The binder covers a patch of loops and short helices on a LIM zinc-binding domain-containing protein from Tylenchina. Adjacent methionines, a histidine and a tyrosine lie within this surface, along with stretches of exposed backbone and several charged side chains.

The target sequence, which may be one domain of the protein, is: MNFSSGPRRKICYLCKQPIDVMAPKVEIQRQTVHKECFRCCICDEHLLPGYCAMDDGLCQIDFLFNHFGPLWFCHKHMMLGSGEKLEMLKQKMRNAGVNIA

The starting binder is a nanobody: QVQLQESGGGLVQAGGSLRLSCTYSGQTSSIYVMGWFRQAPGKERETVATIFTRDGRTQYADAVKGRFTISRDNAKDTVYLEMNSLKPEDTAVYYCASVSLRGDRSGDPNWGQGTQVTVSS

Predicted complex (target, then binder):
């Protein structure tokens, strides 16, 4: 007996792991993510589509992307300037043991 | 560019009320979120309340929840902060700010010049 395929599991864009069929998920920029993974990169508050934003000035900074992945900000932190967000993210990296010199 | 102008600050007794206003103008069609912030002497600026333009959803800092209300009158291009049950620790310069989106990316915020609120005991 040949079965063509079972249901395709979606892959979380943020953590790169399969999303269980029954797991809470969110659609953002036409990508699917675990609801649990969709968090502000500064404060880890859970995010909702339509109430968060990326930062135009920070989106091209490789060491941020390499450490945090895509940078999404909550309602509080999206209202900060790019420089202030950058310093907060650098401090978060230092607190997590990343040596920035 | 978005221009913001606050008004309505002043001196009030503890337990009293004030309403702050923030009029906005310029490139207002791309505004995504507006908010009120405050900074007391020697302290960092903190978020007080935010309001999203798409559906009017609001969020508040814990310290003001139940006492302050943010609202938006789209016809008057104005955001309000109704402040009730004021406490001496609410004393600060209050700033209005807006953030605009292009796509899913924010630019830097636009800030007003601030309005002083002083709550005497």
């Amino acid at each position: 007996m040949n079965f063509s395929s079972g249901p395709r599991r979606k892959i979380c864009y943020l953590c790169k792991q399969p999303i269980d069929v029954m797991a809470p998920k969110v659609e953002i920029q036409r990508q699917t993510v675990h609801k649990e993974c969709f968090r502000c990169c500064i404060c880890d508050e859970h995010l909702l589509p339509g109430y968060c934003a990326m930062d135009d000035g920070l989106c091209q900074i490789d060491f941020l992307f390499n450490h945090f992945g895509p940078l999404w900000f909550c309602h509080k932190h999206m209202m900060l300037g790019s420089g202030e967000k950058l310093e907060m993210l650098k401090q978060k990296m230092r607190n997590a043991g990343v040596n920035i010199a | 560019q978005v221009q913001l102008q606050e008004s309505g600050g002043g001196l009030v007794q503890a337990g009293g009320s004030l309403r702050l206003s923030c009029t906005y103008s310029g490139q207002t069609s791309s505004i995504y979120v507006m908010g009120w912030f405050r900074q007391a002497p020697g302290k960092e600026r903190e978020t007080v309340a935010t309001i999203f333009t798409r559906d009017g959803r609001t969020q508040y800092a814990d310290a003001v929840k139940g006492r302050f209300t943010i609202s938006r009158d789209n016809a008057k291009d104005t955001v309000y902060l109704e402040m009730n049950s004021l406490k001496p620790e609410d004393t600060a310069v209050y700033y209005c700010a807006s953030v605009s989106l292009r796509g899913d990316r924010s630019g830097d915020p636009n800030w007003g010049q601030g309005t002083q609120v002083t709550v005497s005991s």

All structures and binding effects here are predictions from modelled interfaces, not measurements. Residues are numbered sequentially along each chain, without an antibody numbering scheme.

At the start, the nanobody's CDR1 and CDR2 loops face target Gly50 to Cys52, His75, Met78 and Met79. CDR3 runs along target Met54 to Asp56 and also reaches Met79 to Ser82, while the framework meets target Lys76, Met79 and Glu84. Each trial is made on, and compared with, the best design so far, called the template.

## Trial 1: position 98

Changing serine 98 to leucine, at the base of CDR3, is predicted to bind far worse, and the starting design remains the template. Ser98 only grazes target Met79, and the leucine variant cannot be placed reliably on the target. A plausible inference is that the larger side chain has too little room here.

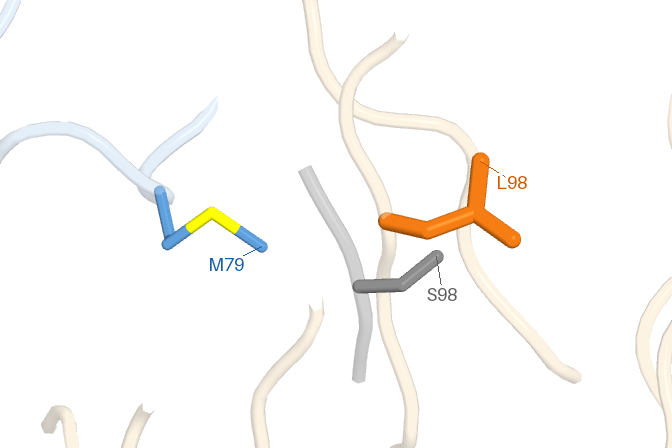
Serine 98 to leucine near target Met79, with the old side chain in gray, the new one in orange and the target in blue. In every panel, a dashed line is a polar contact in that particular model; the description keeps to bonds found in a majority of the models.

## Trial 2: position 105

With arginine 105 changed to proline in CDR3, the design ranks far lower and is set aside. Arg105 forms a salt bridge with target Asp56 and lies against Asp56 and Cys59; the variant has no dependable binding arrangement. Proline removes the positive charge and restricts the backbone, and either could unsettle this loop.

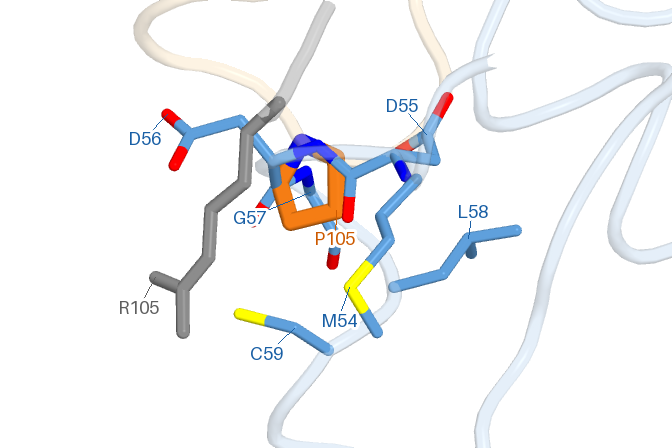
Arginine 105 to proline beside target Met54 to Cys59, with the variant laid onto the earlier design's pose.

## Trial 3: position 105

Changing arginine 105 to glutamate is expected to reduce affinity greatly, so arginine stays. The model again finds no convincing placement. Glutamate lacks proline's backbone restriction, but puts a negative charge where the template pairs with target Asp56. Both replacements give up the salt bridge, which suggests that the positive charge matters.

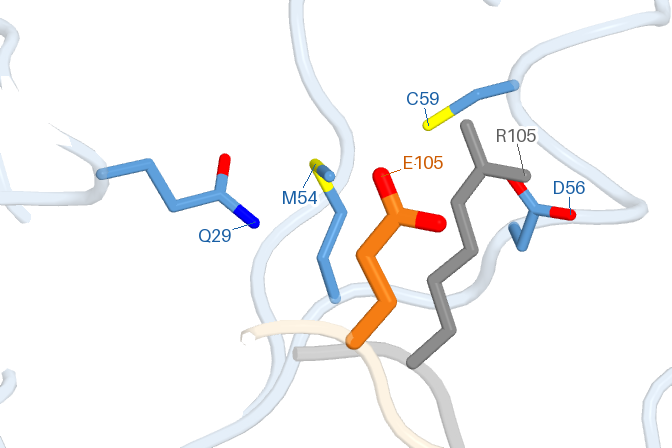
Arginine 105 to glutamate, with target Gln29, Met54, Asp56 and Cys59.

## Trial 4: position 33

In CDR1, valine 33 to leucine ranks higher and becomes the template. Val33 rests against target Met78 and Met79, and Leu33 keeps those contacts while also reaching His75. One extra carbon probably lets the side chain fill the space beside these residues more completely, while staying nonpolar to suit the methionines.

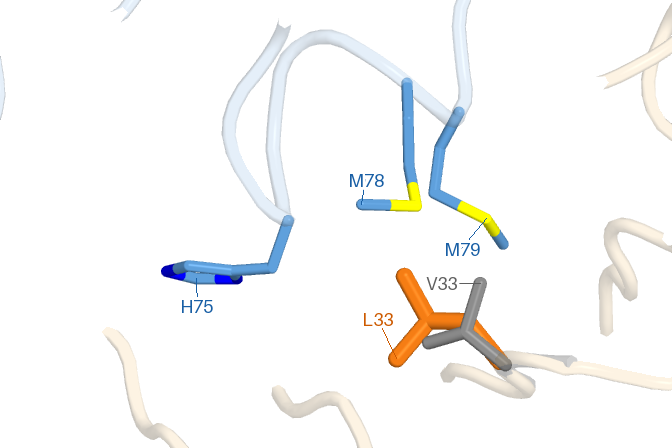
Valine 33 to leucine, with target His75, Met78 and Met79.

## Trial 5: positions 52 and 54

Two CDR2 changes come together, phenylalanine 52 to tyrosine and arginine 54 to lysine. The pair is expected to enhance affinity, and both are carried forward.

Tyr52 keeps the ring's contacts with target Tyr51, His75 and Met78 and adds a hydrogen bond to the Tyr51 backbone. Lys54 lies against target Tyr51, as arginine does, and gains a hydrogen bond to the Gly50 backbone. Elsewhere, binder Val99 gains contact with target Met78, while binder Tyr32 loses its packing against Cys52. The new bonds to exposed backbone may explain the gain, but neither change can be credited alone.

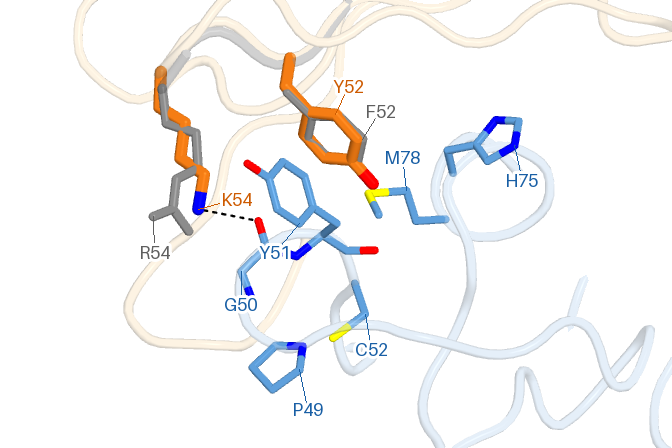
Phenylalanine 52 to tyrosine and arginine 54 to lysine, with target Pro49 to Cys52, His75 and Met78.

## Trial 6: position 98

Serine 98 to threonine leaves the ranking about the same, and the template keeps serine. Both residues make only glancing contact with target Met79. Taken with the leucine result, this suggests that the site accepts a small hydroxyl-bearing residue more readily than a larger hydrophobic one.

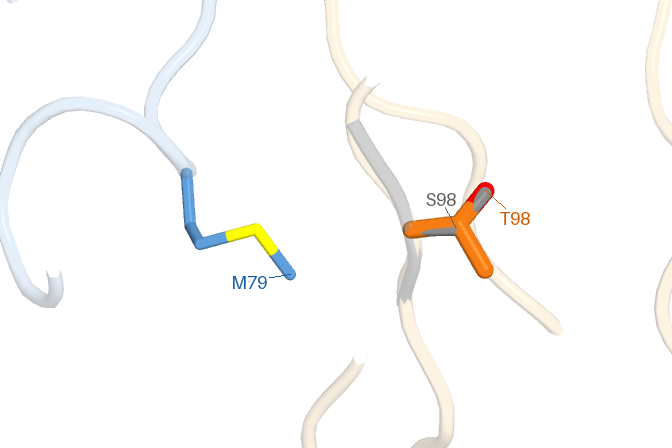
Serine 98 to threonine beside target Met79.

## Trial 7: position 109

Changing proline 109 to serine, late in CDR3, is expected to hurt badly and is not kept. Pro109 sits against target Met79, Leu80 and Gly81, whereas the serine variant yields no trustworthy complex. Serine is more polar and more flexible, so it may sacrifice both the ring's nonpolar contact and its hold on the loop's shape.

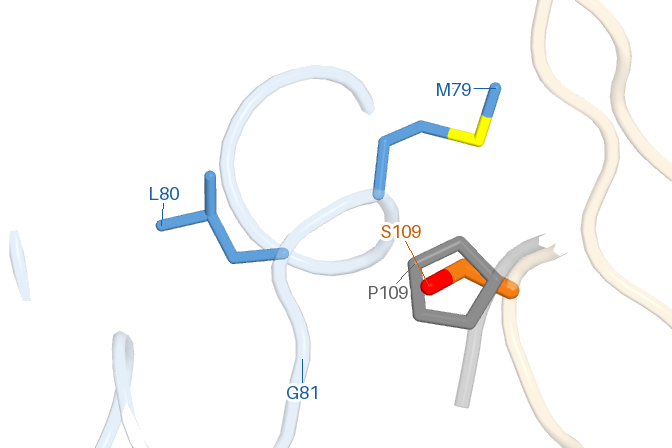
Proline 109 to serine near target Met79, Leu80 and Gly81, with the variant laid onto the earlier design's pose.

## Trial 8: positions 50 and 55

This trial combines threonine 50 to isoleucine with aspartate 55 to glutamate, both in the binder's CDR2. The result is predicted to bind far worse, and neither change is adopted.

Ile50 touches target His75 but has no hydroxyl to preserve threonine's hydrogen bond to it. Glu55 still hydrogen-bonds to target Tyr51 but no longer packs against it. Binder Tyr52 also loses its bond to the Tyr51 backbone and its contact with Met78, and binder Thr47 parts from target Lys76. New contacts, from binder Tyr32 to Gly50 and Gln59 to His75, do not compensate. The CDR2 face appears to shift, though the trial cannot show which change is responsible.

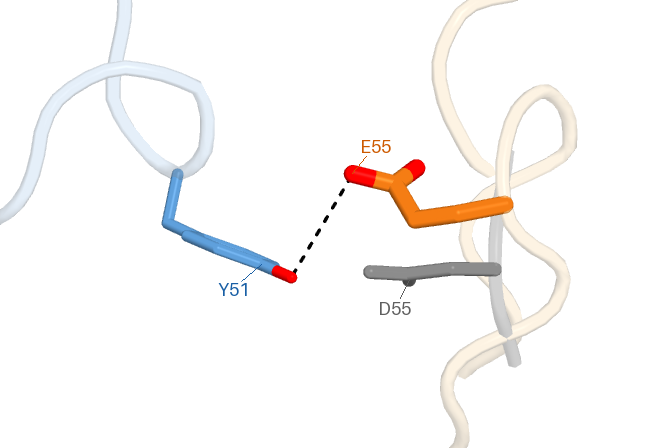
Aspartate 55 to glutamate beside target Tyr51.

## Trial 9: position 52

Tyrosine 52 to valine is predicted to bind about as well as the template, which retains tyrosine. Valine only brushes target Tyr51 and His75, giving up the ring's packing and the backbone hydrogen bond. Binder Leu33 loses contact with target Met78, and binder Tyr32 trades its bonds to the Tyr51 and Cys52 backbone for a hydrogen bond and packing with His75.

That rearrangement may offset the losses, although the contacts do not fully explain the even result. It also cautions against crediting Tyr52 alone for trial 5.

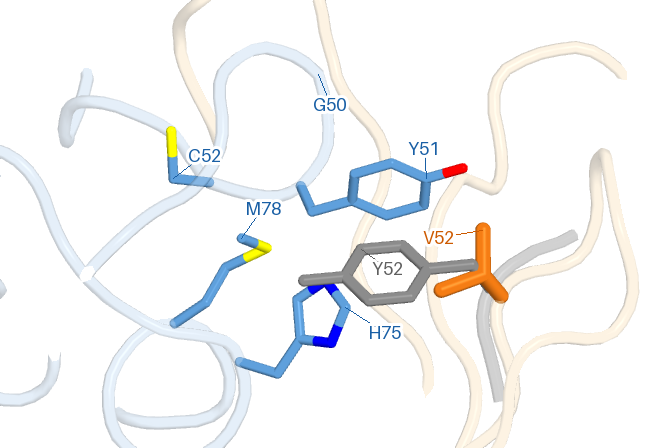
Tyrosine 52 to valine, with target Gly50 to Cys52, His75 and Met78.

## Trial 10: position 33

A change of leucine 33 to phenylalanine ranks far lower, so leucine stays. The ring meets the same target residues, His75, Met78 and Met79, but its surroundings change. Binder Thr50 and Tyr52 lose their hydrogen bonds to target His75 and the Tyr51 backbone, and binder Thr47 loses contact with Lys76. Binder Tyr32, Gln59 and Trp111 gain contacts without rescuing the design. The likely reading is a size optimum: valine underfills the site, leucine fits, and phenylalanine displaces its neighbours.

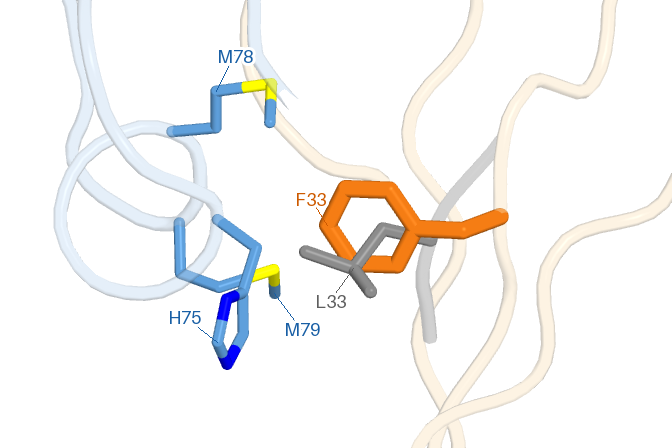
Leucine 33 to phenylalanine, with target His75, Met78 and Met79.

## Trial 11: position 106

Serine 106 to valine, in CDR3, is expected to help and enters the template. Ser106 pairs its backbone with that of target Met54 and Asp56, and its hydroxyl also bonds to the Met54 backbone. Valine gives up the hydroxyl but keeps the backbone pairing and adds nonpolar contact with target Ala53 and Met78. Its branched shape generally favors an extended backbone, which may suit this pairing.

Nearby, binder Arg105 gains contact with target Met54. Binder Thr50 switches from hydrogen bonding to packing at His75, Tyr52 loses contact with that histidine, and Tyr32 loses its bond to the target Tyr51 backbone. The added packing seems to outweigh these losses.

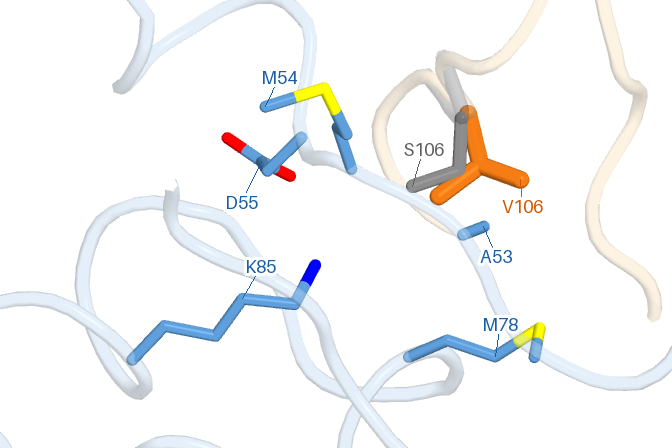
Serine 106 to valine, with target Ala53, Met54, Asp55, Met78 and Lys85.

## Trial 12: position 35

Changing glycine 35 to lysine, at the end of CDR1, is expected to reduce affinity sharply and is dropped. Gly35 is only just in reach of target Met79, and no reliable placement emerges for the variant. A long, charged side chain probably fits poorly in the close, nonpolar space around that methionine.

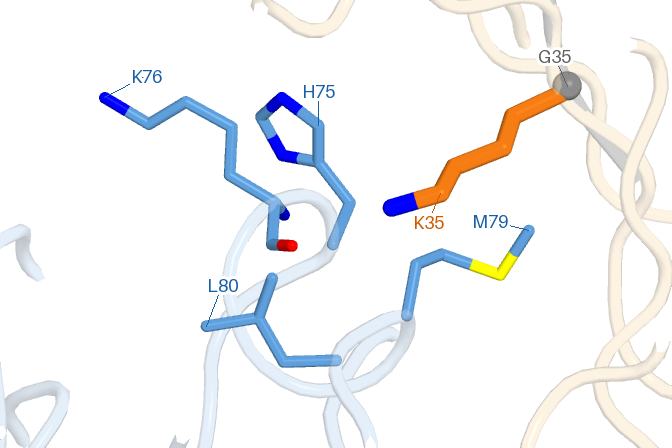
Glycine 35 to lysine near target His75, Lys76, Met79 and Leu80, with the variant laid onto the earlier design's pose.

## Trial 13: position 34

With methionine 34 changed to phenylalanine in CDR1, the design ranks about level, and methionine is retained. Either residue has only marginal contact with target Met79. Elsewhere, binder Thr50 returns from packing against target His75 to hydrogen bonding with it. Position 34 probably points into the nanobody's own core, where either hydrophobic side chain can serve.

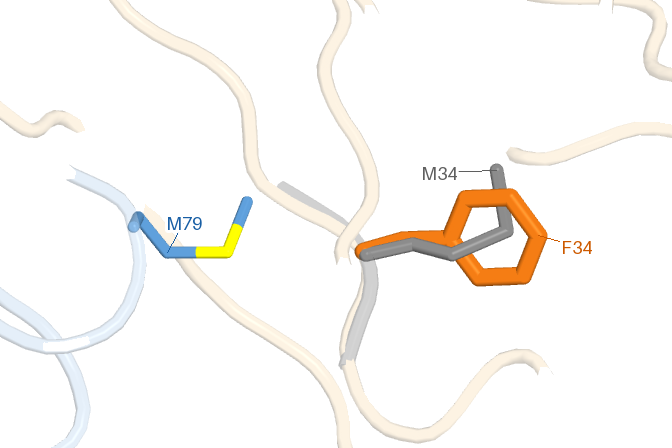
Methionine 34 to phenylalanine, with target Met79.

## Trial 14: position 32

The CDR1 change tyrosine 32 to glutamine is predicted to bind worse, leaving the template as it is. Tyr32 hydrogen-bonds to the backbone of target Gly50 and Cys52 and leans on Met78, while glutamine scarcely reaches any of them. At target His75, binder Tyr52 gains contact as Thr50 loses it. A close approach of like charges, binder Asp108 and target Asp55, also disappears, but any relief seems too small to make up for tyrosine's lost contacts.

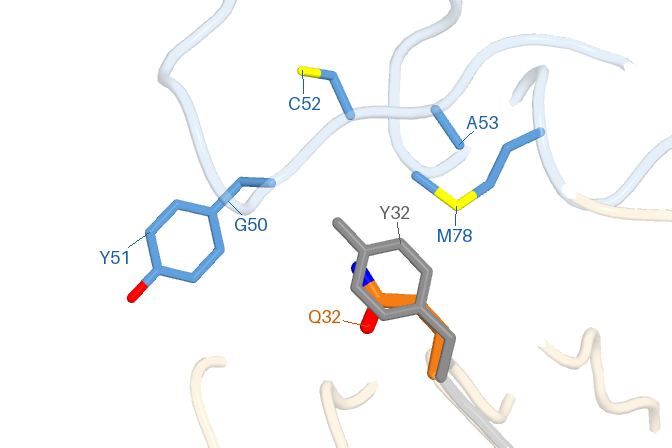
Tyrosine 32 to glutamine, with target Gly50 to Ala53 and Met78.

## Trial 15: positions 54 and 97

Lysine 54 to methionine in CDR2 is paired with alanine 97 to phenylalanine at the base of CDR3. Together they rank far lower, and neither is kept. In the template, Lys54 bonds to the target Gly50 backbone and lies against Tyr51, while Ala97 just skims Met79. The variant cannot be positioned with confidence. Methionine lacks lysine's hydrogen-bond donor, and phenylalanine may crowd the space near Met79, but these effects cannot be separated.

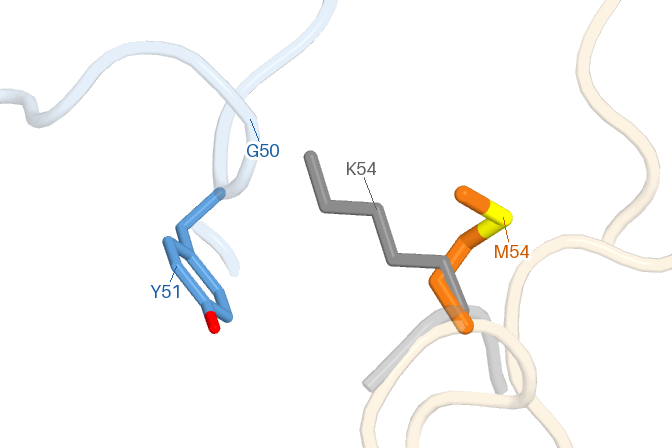
Lysine 54 to methionine, with target Gly50 and Tyr51.

## Trial 16: position 109

Proline 109 to leucine is expected to hurt greatly, so proline stays. Leucine still touches target Met79 but loses Leu80 and Gly81. Along CDR3, Asp104 loses its hydrogen bond to target Gln29 and Val106 its backbone bond to Asp56; in CDR2, Thr50 loses contact with target His75. Since both polar serine and nonpolar leucine fare poorly, proline's shape and rigidity probably matter more than hydrophobicity alone.

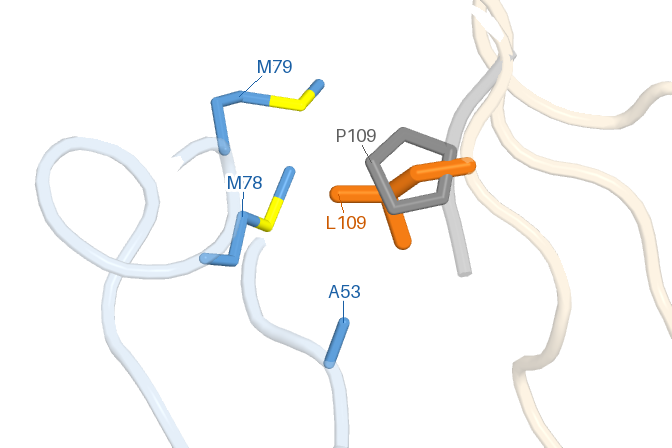
Proline 109 to leucine near target Ala53, Met78 and Met79, with the old binder laid onto the new pose.

## The resulting design

The best design overall is the template from trial 11, carrying valine 33 to leucine, phenylalanine 52 to tyrosine, arginine 54 to lysine and serine 106 to valine. It ranks far higher than the start, and its interface is modelled with confidence.

Its sequence is: QVQLQESGGGLVQAGGSLRLSCTYSGQTSSIYLMGWFRQAPGKERETVATIYTKDGRTQYADAVKGRFTISRDNAKDTVYLEMNSLKPEDTAVYYCASVSLRGDRVGDPNWGQGTQVTVSS

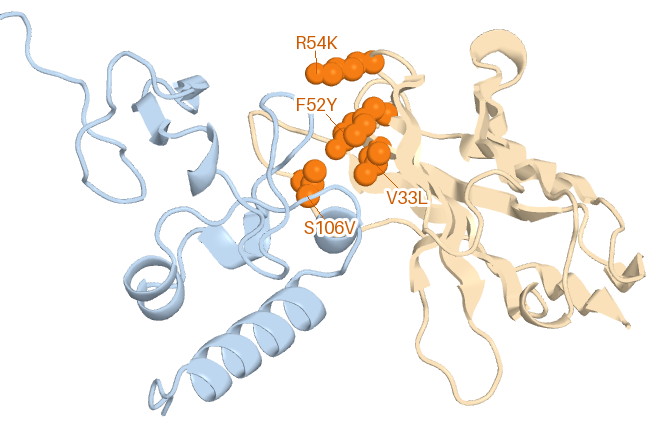
The whole final complex, with the target in pale blue, the binder in pale orange and the side chains that differ from the start as orange spheres.

## What this target wants

The predictions favor well-fitted nonpolar side chains around target Met78 and Met79: leucine at binder position 33, valine at 106 and proline at 109, alongside the untested Phe37 and Val99. They also favor a CDR3 that pairs with the backbone of target Met54 and Asp56, with arginine at 105 to meet the charge of Asp56.

Along target Gly50 to Cys52, the predictions favor tyrosine at binder position 32, which combines backbone hydrogen bonding with packing. Binder Tyr52 and Lys54 are expected to help as a pair, although position 52 also tolerates valine. Phenylalanine at 34 and threonine at 98 make little predicted difference.

The changes to avoid, by these predictions, are those that remove the positive charge at 105, replace proline at 109, enlarge 33 to an aromatic ring, or put a large side chain at 35 or 98. Isoleucine 50 with glutamate 55, and methionine 54 with phenylalanine 97, are disfavored as pairs. A small binder residue that hardly reaches target Met79 does not necessarily mark a space that can be filled.